# Designing a nanobody against a GFA family protein

The target was a GFA family protein from Rhizobium rosettiformans, possibly one domain of it, and the binder was a 112-residue nanobody.

Target sequence: MTKLSELQGVRRLRGGCMCGAVAYEITDRFLYAMNCHCSKCRRTTGSAFKPIAGVAVEDFAVTAGSEALFRHGDPEGIHDMHCRTCGSLIYSWIAENGSVKVHVPMGTLSDPPSMKPSMHIFVGSKASWYEILDDLPQFEEFPD

Starting nanobody: EVQLVESGGGLVQAGGSLRLSCVASGIKIRIYQLAWYRQPPGNERDWVATIAGSYTTYADSVKGRFTVSRDNAKNTLYLQMNSLEPEDTATYYCWDNNWLIWGQGTLVTVSS

Predicted starting complex, target first:
Amino acid sequence: MTKLSELQGVRRLRGGCMCGAVAYEITDRFLYAMNCHCSKCRRTTGSAFKPIAGVAVEDFAVTAGSEALFRHGDPEGIHDMHCRTCGSLIYSWIAENGSVKVHVPMGTLSDPPSMKPSMHIFVGSKASWYEILDDLPQFEEFPD
Amino acid sequence: EVQLVESGGGLVQAGGSLRLSCVASGIKIRIYQLAWYRQPPGNERDWVATIAGSYTTYADSVKGRFTVSRDNAKNTLYLQMNSLEPEDTATYYCWDNNWLIWGQGTLVTVSS
Repeated sequence: MTKLSELQGVRRLRGGCMCGAVAYEITDRFLYAMNCHCSKCRRTTGSAFKPIAGVAVEDFAVTAGSEALFRHGDPEGIHDMHCRTCGSLIYSWIAENGSVKVHVPMGTLSDPPSMKPSMHIFVGSKASWYEILDDLPQFEEFPD
Repeated sequence: EVQLVESGGGLVQAGGSLRLSCVASGIKIRIYQLAWYRQPPGNERDWVATIAGSYTTYADSVKGRFTVSRDNAKNTLYLQMNSLEPEDTATYYCWDNNWLIWGQGTLVTVSS
């Protein structure tokens, strides 16, 4: 059986919203993967944390249902894209200082990625009702 | 003000070619994910092609015949349409994911 690490950068991974209206593809070449416990990530997902795959813009594309997207935030800056039919968070556009990254909530992936979350960030804002039980590094904000 | 303006449509015989252009204005050069859609007469808009960075993808009905490309210096999206068929007759629209906006469309008519 081929190891997922041997497939890094070779595959396009599929994902989409709950109702099927919006689909995307990403190259299995994440810049990083991490669990973000900040309050914005908790609120936009309705979850204890957001498991983020960070990818370069050229590694992400909405492949179906772009017209069903709903934007929350600044179209030129940082914004979240949801399916307007079912509400699923599809991706976040992170435009800062002339650079753009796309954050994909990993729960929307249909194919297994080669990279899994390697840390917890913004643990200083962690939900009081949630307990981290893995051994991954935890950071109050970002790793040094 | 943000605008997408399509051009290059017209009447062409089956088997012919056309190149459509979509000029973006009022947006930063960060137009990275753009798409072409088309609306046949009396029908819904259908997805045709998407370009994101260097990644391109196409609807099955146009694969091998249509090519999407972008000139970032001219802030322009292109759709090269070859081997046109009467079923390709439609108003073609460009689309931007960040602003969730359409252009006004350009009509392509393919005669037999």

The site spanned several target strands, including residues 60–63 and 69–71, along with a helix at V57 and E58 and loops at S66–E67 and P75–E76. Initially, the binder's CDR3 loop lay against the stretch from S66 to M81, CDR1 met A61, V62 and W93, and CDR2 reached R12, E25 and A61. The binder's framework also contacted the target's E67.

Residues are numbered sequentially along each chain, without an antibody numbering scheme. All structures and binding outcomes here were computed, and none was measured experimentally.

## 1. T50P + N97Q

Given T50P + N97Q, the binder was predicted to bind better than the starting design. In CDR3, N97 had hydrogen-bonded to the target's S66. The longer Q97 kept that bond, reached the target's Y91 with another, and packed against V62 and L69. In CDR2, T50 had only grazed the target's V62, and P50 made no consistent contact.

The binder's Y32 and Q33 lost their packing on the target's W93 and A61, respectively. Glutamine's reach was a plausible source of the gain, although the mutations were not tested separately. Both were carried forward.

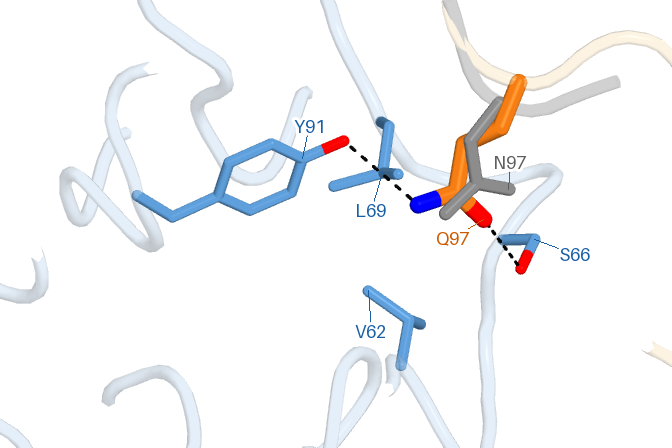
N97Q near the target's V62, S66, L69 and Y91, with the old side chain in gray, the new one in orange and target residues in blue. Dashes in these pictures mark polar contacts in a single prediction; the text goes by what most predictions agree on, which may be fewer bonds.

## 2. S54D

For the S54D variant, the modelled interface bound worse than that of the best design so far. The binder's S54, in CDR2, had sat at the edge of the target's E58, and with aspartate there the complex could not be modelled confidently. Repulsion between neighboring carboxylates was a likely cause. Serine stayed.

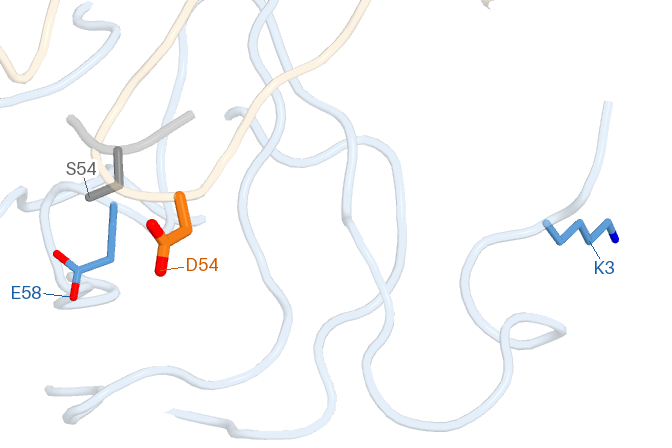
S54D with the target's K3 and E58.

## 3. Y55F + L100E

The binder received Y55F + L100E, and the predicted outcome was a steep decline, with no reliable binding pose. Phenylalanine lacked the hydroxyl available to Y55 for its hydrogen bond to the target's R12. Glutamate put a charge where CDR3's L100 had nestled against the target's L69, F70, R71 and M81, a largely nonpolar patch. Either could have done the damage, and neither was kept.

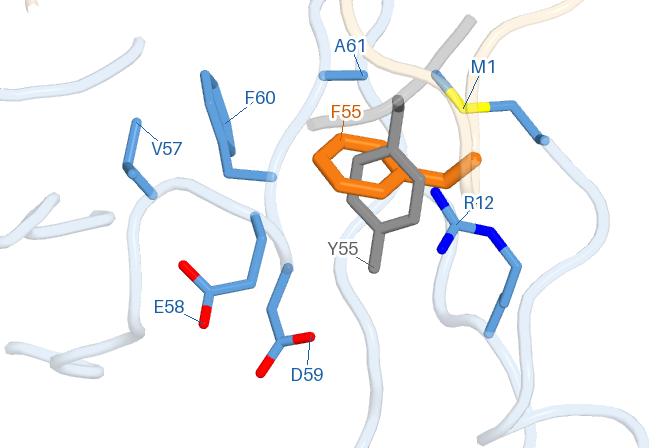
Y55F, laid onto the earlier design's pose, with the target's R12, E58 and A61.

## 4. Y32H + P50T

The Y32H + P50T variant probably bound better, according to the prediction. In CDR1, Y32 had been left without a stable partner, whereas H32 hydrogen-bonded to the target's E76, a natural acceptor for histidine. The restored T50 only brushed the target's A61 and V62.

The pose also shifted. The binder's I31 now packed on the target's W93, Y37 bonded to E67, and Y55 bonded to E25, while the binder's N98 lost its packing on H79. Credit could not be divided between the mutations, and this pair became the best design so far.

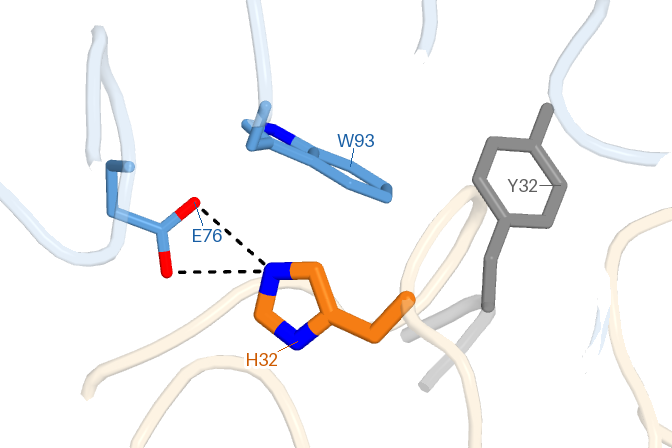
Y32H with the target's E76 and W93.

## 5. Q97L

For the Q97L variant, predicted affinity fell relative to the best design so far. Leucine packed on the target's V62 and S66 but gave up glutamine's contact with L69 and its hydrogen bond to Y91. New packing of the binder's Q33 on F60 and A52 on A61 did not compensate. The position seemed to need a polar tip as well as reach, and Q97 remained.

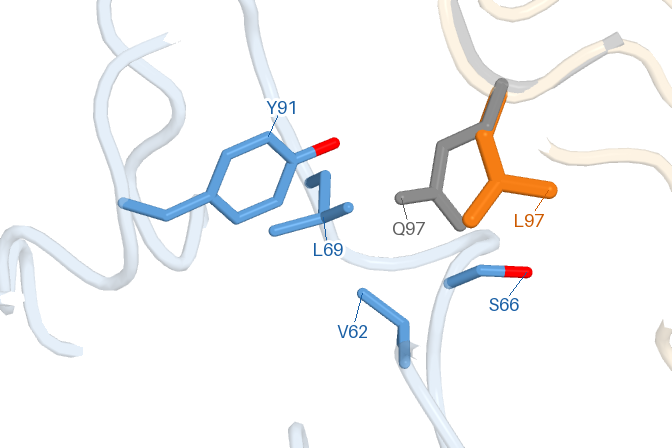
Q97L among the target's V62, S66, L69 and Y91.

## 6. W99E

With W99E, the binder was expected to bind far worse. CDR3's W99 had lain against the target's P75 and E76 and hydrogen-bonded to E76. The variant yielded no trustworthy pose, plausibly because glutamate removed a broad ring from the proline and brought a like charge toward E76. It was discarded.

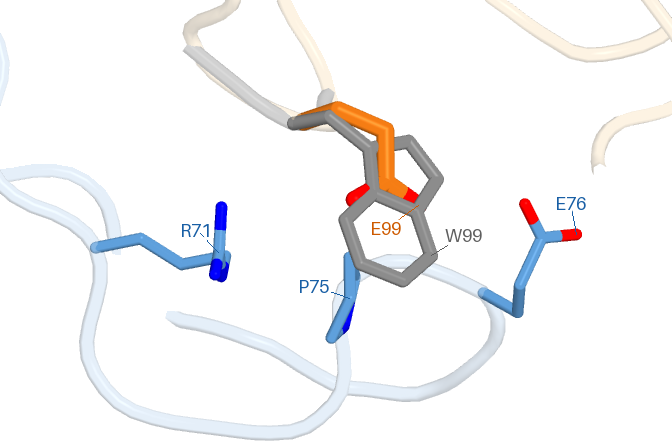
W99E with the target's R71, P75 and E76.

## 7. A52F + W95Q

For the A52F + W95Q variant, the computed interface was far weaker, and its placement was uncertain. CDR2's small A52 had lightly touched the target's V57, E58, F60 and A61, where phenylalanine may have been hard to accommodate. CDR3's W95 had packed on the target's S66 and E67 and bonded to S66, and glutamine offered much less surface. The effects could not be separated, and both mutations were dropped.

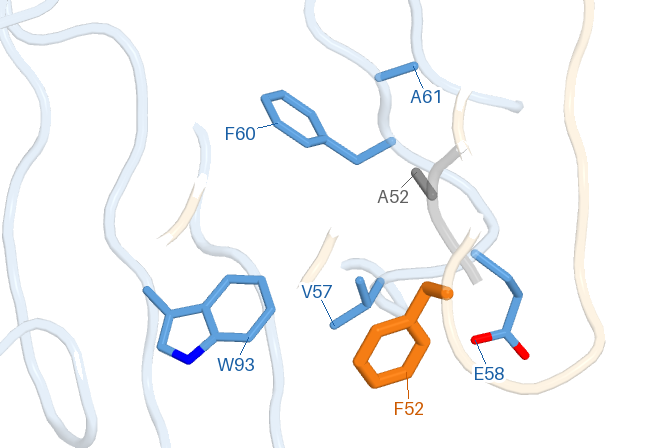
A52F with the target's V57, E58, F60, A61 and W93.

## 8. I31K + A52D

Introducing I31K + A52D brought a large predicted decline and left no dependable pose. CDR1's I31 had rested on the target's W93 and V100, hydrophobic partners poorly suited to lysine's charge. Aspartate at binder position 52 would have sat near the target's acidic E58. Either mismatch might have been responsible, and neither mutation was retained.

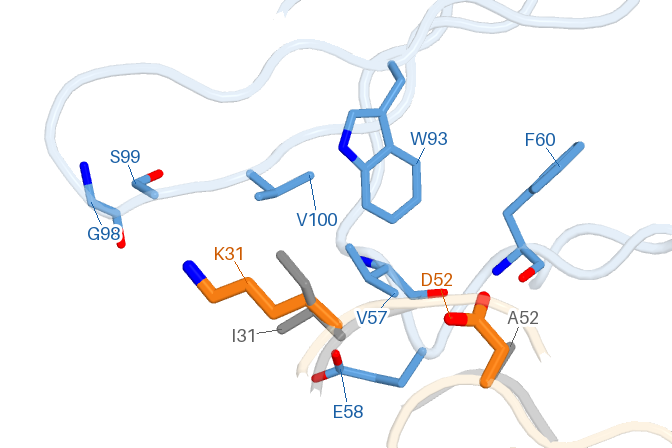
I31K + A52D, laid onto the earlier design's pose, with the target's V57, E58, W93 and V100.

## 9. Q33M + Q97D

The Q33M + Q97D variant was predicted to bind much worse, with no convincing docked arrangement. CDR1's Q33 had packed on the target's A61 and V62 and hydrogen-bonded to the V62 backbone, a polar role that methionine would fill poorly. Aspartate at binder position 97 was shorter than glutamine and charged, perhaps unsuitable beside the target's V62 and L69. Both glutamines stayed, their individual contributions to this result unresolved.

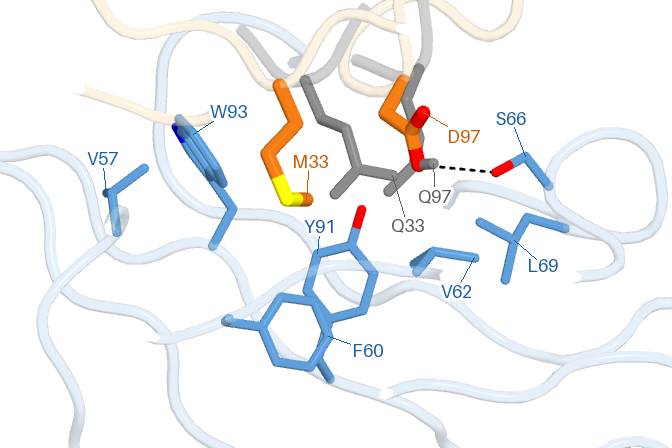
Q33M + Q97D with the target's V62, S66, L69 and Y91.

## 10. G53R + N98E

For the G53R + N98E variant, predicted affinity fell sharply, and no pose was reliable. CDR2's G53 had made only glancing contact with the target's V57 and E58, so arginine added bulk and charge there. CDR3's N98 had bonded through its own backbone to the target's R71, bonded to the P75 backbone, and packed on W93. Glutamate could not donate a side-chain hydrogen bond as asparagine could, but the pairing left the cause open. Neither mutation was adopted.

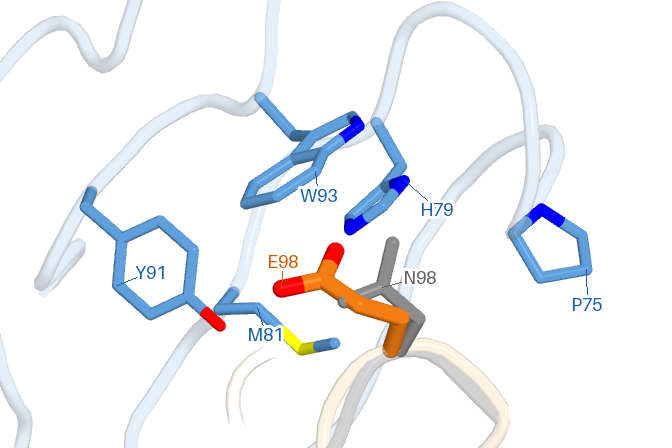
N98E, laid onto the earlier design's pose, with the target's P75, H79, M81 and W93.

## 11. N98F

Given N98F alone, the binder was expected to bind far worse, and it had no confident placement. Although the target's W93 offered an aromatic neighbor, phenylalanine could not replace asparagine's bond to the P75 backbone and may have crowded the site. N98 was retained.

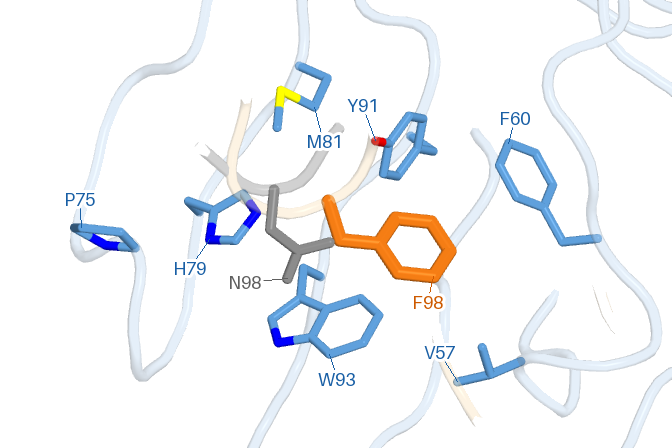
N98F with the target's P75, H79, M81, Y91 and W93.

## 12. Y55D + N98Y

For the Y55D + N98Y variant, the modelled interface bound far worse and could not be positioned with confidence. The binder's Y55 had packed on the target's R12 and A61 and bonded to E25. Aspartate removed the ring and risked repelling E25, while tyrosine at binder position 98 repeated the bulk of N98F. Both may have contributed, and both were set aside.

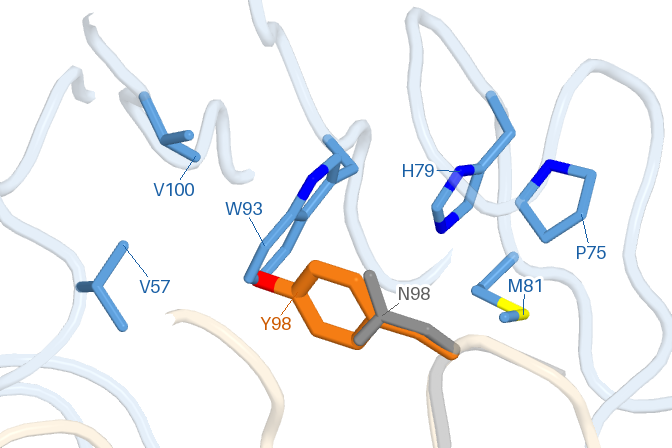
N98Y, laid onto the earlier design's pose, with the target's P75, H79, M81 and W93.

## 13. G53E + W95T

The binder was changed by G53E + W95T, and predicted binding declined steeply, without a credible pose. Glutamate introduced a negative charge near the target's E58, and threonine was probably too small to cover S66 and E67 as tryptophan had. As in variant 7, the loss of the binder's W95 was confounded with another mutation. The pair was dropped.

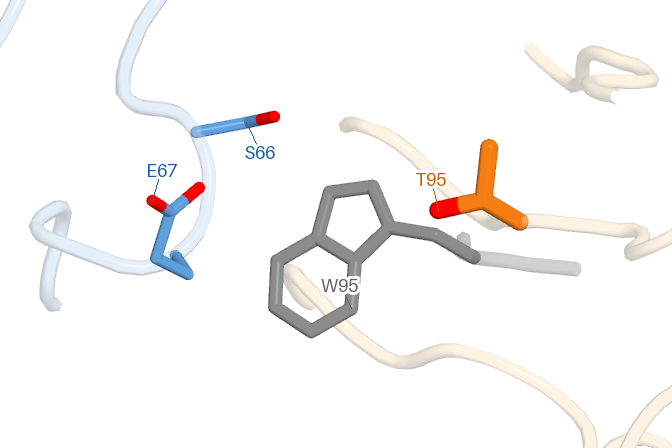
W95T with the target's S66 and E67.

## 14. A52Y

The A52Y variant probably bound worse, going by the model. Tyrosine packed on the target's V57 and W93, where alanine had made only light contacts around V57–A61. However, the binder's I31 lost W93, Y37 lost its bond to E67, and Y55 lost its packing on R12. The large ring apparently gained contacts at the expense of existing ones, so A52 stayed.

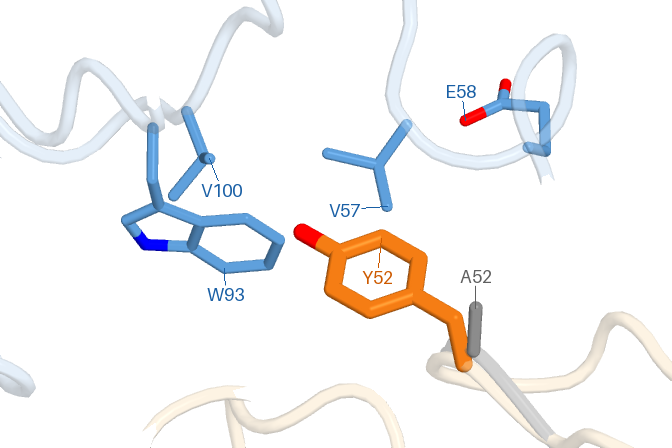
A52Y with the target's V57, E58, W93 and V100, the old binder laid onto the new pose.

## 15. G53K

For the G53K variant, predicted affinity rose. Lysine packed along the target's V57 and E58, which glycine had scarcely reached. The neighboring binder residue S54 gained a hydrogen bond to the E58 backbone, although Y55 lost its bond to the target's E25.

Lysine's flexible chain and positive charge plausibly suited this acidic helix, though no salt bridge was seen. Arginine had been tried here only alongside N98E, so its poor result did not rule out positive charge. G53K joined the best design so far.

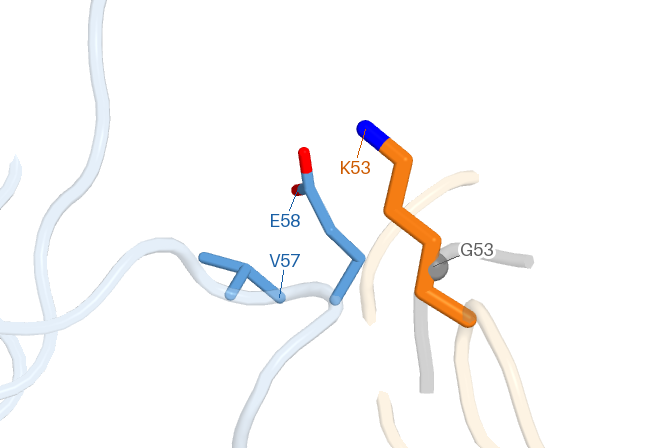
G53K with the target's V57 and E58.

## 16. Y55Q

With Y55Q, the binder was predicted to bind far worse. Y55 had been packing on the target's A61, whereas glutamine merely skimmed R12 and E58. The binder's S54 also lost its bond to the E58 backbone. Tyrosine may have helped brace CDR2 against the target, and it was kept.

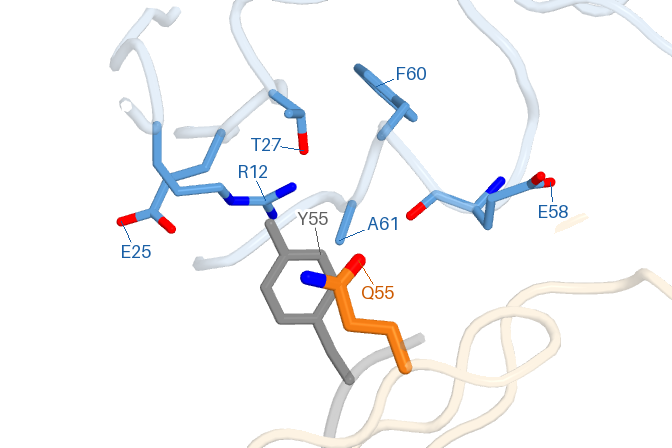
Y55Q with the target's R12, E25, E58 and A61.

## 17. N98S

For the N98S variant, the computed interface was much weaker. Serine preserved the backbone bond to the target's R71 but lost the bond to P75 and the packing on W93. The binder's S54 again lost its bond to E58. With smaller, larger and charged replacements all faring badly, alone or in pairs, asparagine's particular length and amide seemed important. N98 remained.

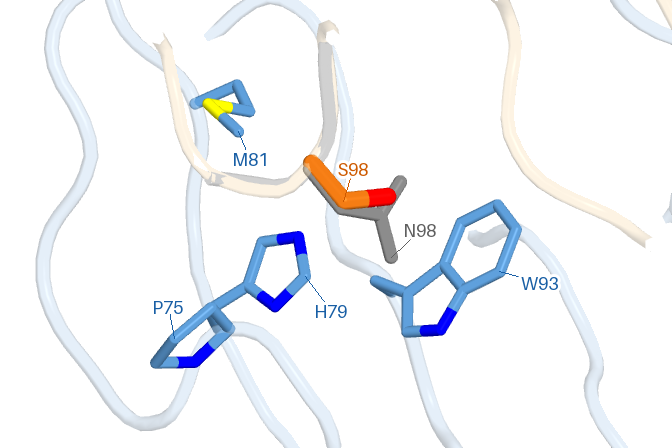
N98S with the target's P75, H79, M81 and W93.

## 18. T57Y

The mutation T57Y was made, and the predicted outcome was an improvement. CDR2's T57 had lacked any lasting target contact. Tyrosine packed on the target's A61 and T63 and hydrogen-bonded to R12 and E25, consistent with a ring covering the strand and a hydroxyl reaching the charged residues. The binder's Y55 gave up A61 and gained a bond to the target's T27. T57Y was carried forward.

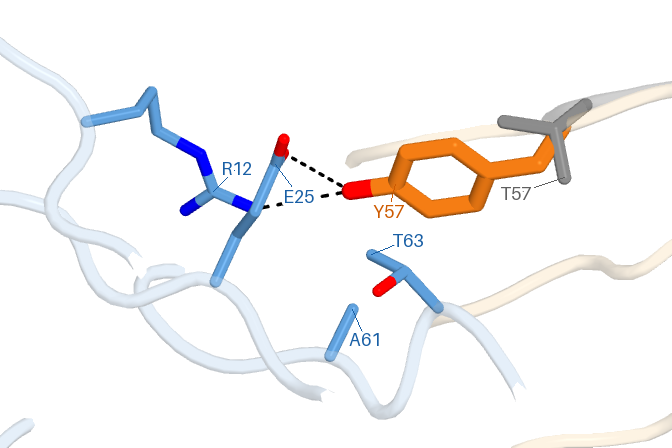
T57Y with the target's R12, E25, A61 and T63.

## What the target wanted from a binder

Variant 18 was the best overall, carrying Y32H + G53K + T57Y + N97Q relative to the start. It was predicted to bind far better than the starting design, with a confidently modelled interface.

Final nanobody: EVQLVESGGGLVQAGGSLRLSCVASGIKIRIHQLAWYRQPPGNERDWVATIAKSYTYYADSVKGRFTVSRDNAKNTLYLQMNSLEPEDTATYYCWDQNWLIWGQGTLVTVSS

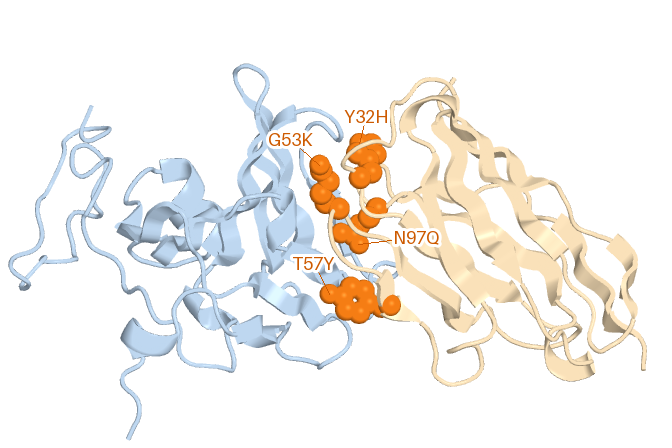
The final complex, with the target in pale blue, the binder in pale orange and side chains that differ from the start as orange spheres.

In CDR3, the predictions favored asparagine at 98 against the target's P75 and W93, tryptophan at 99 over P75 and E76, and glutamine at 97 reaching S66 and Y91. In CDR2, they favored lysine at 53 and serine at 54 beside the target's V57 and E58, a small residue at 52, and tyrosines at 55 and 57 facing R12, E25 and T27.

Other binder preferences were less certain because they rested on paired mutations: hydrophobic I31 and L100 on nonpolar patches, W95 over the target's S66 and E67, H32 bonding to E76, and Q33 bonding to the V62 backbone. The framework's Y37 and W102 contacted the target's E67 but were never varied.

The predictions argued against acidic side chains near the target's E58 and E76, bulky rings at binder positions 52 and 98, and giving up the side chains that combined packing with hydrogen bonds.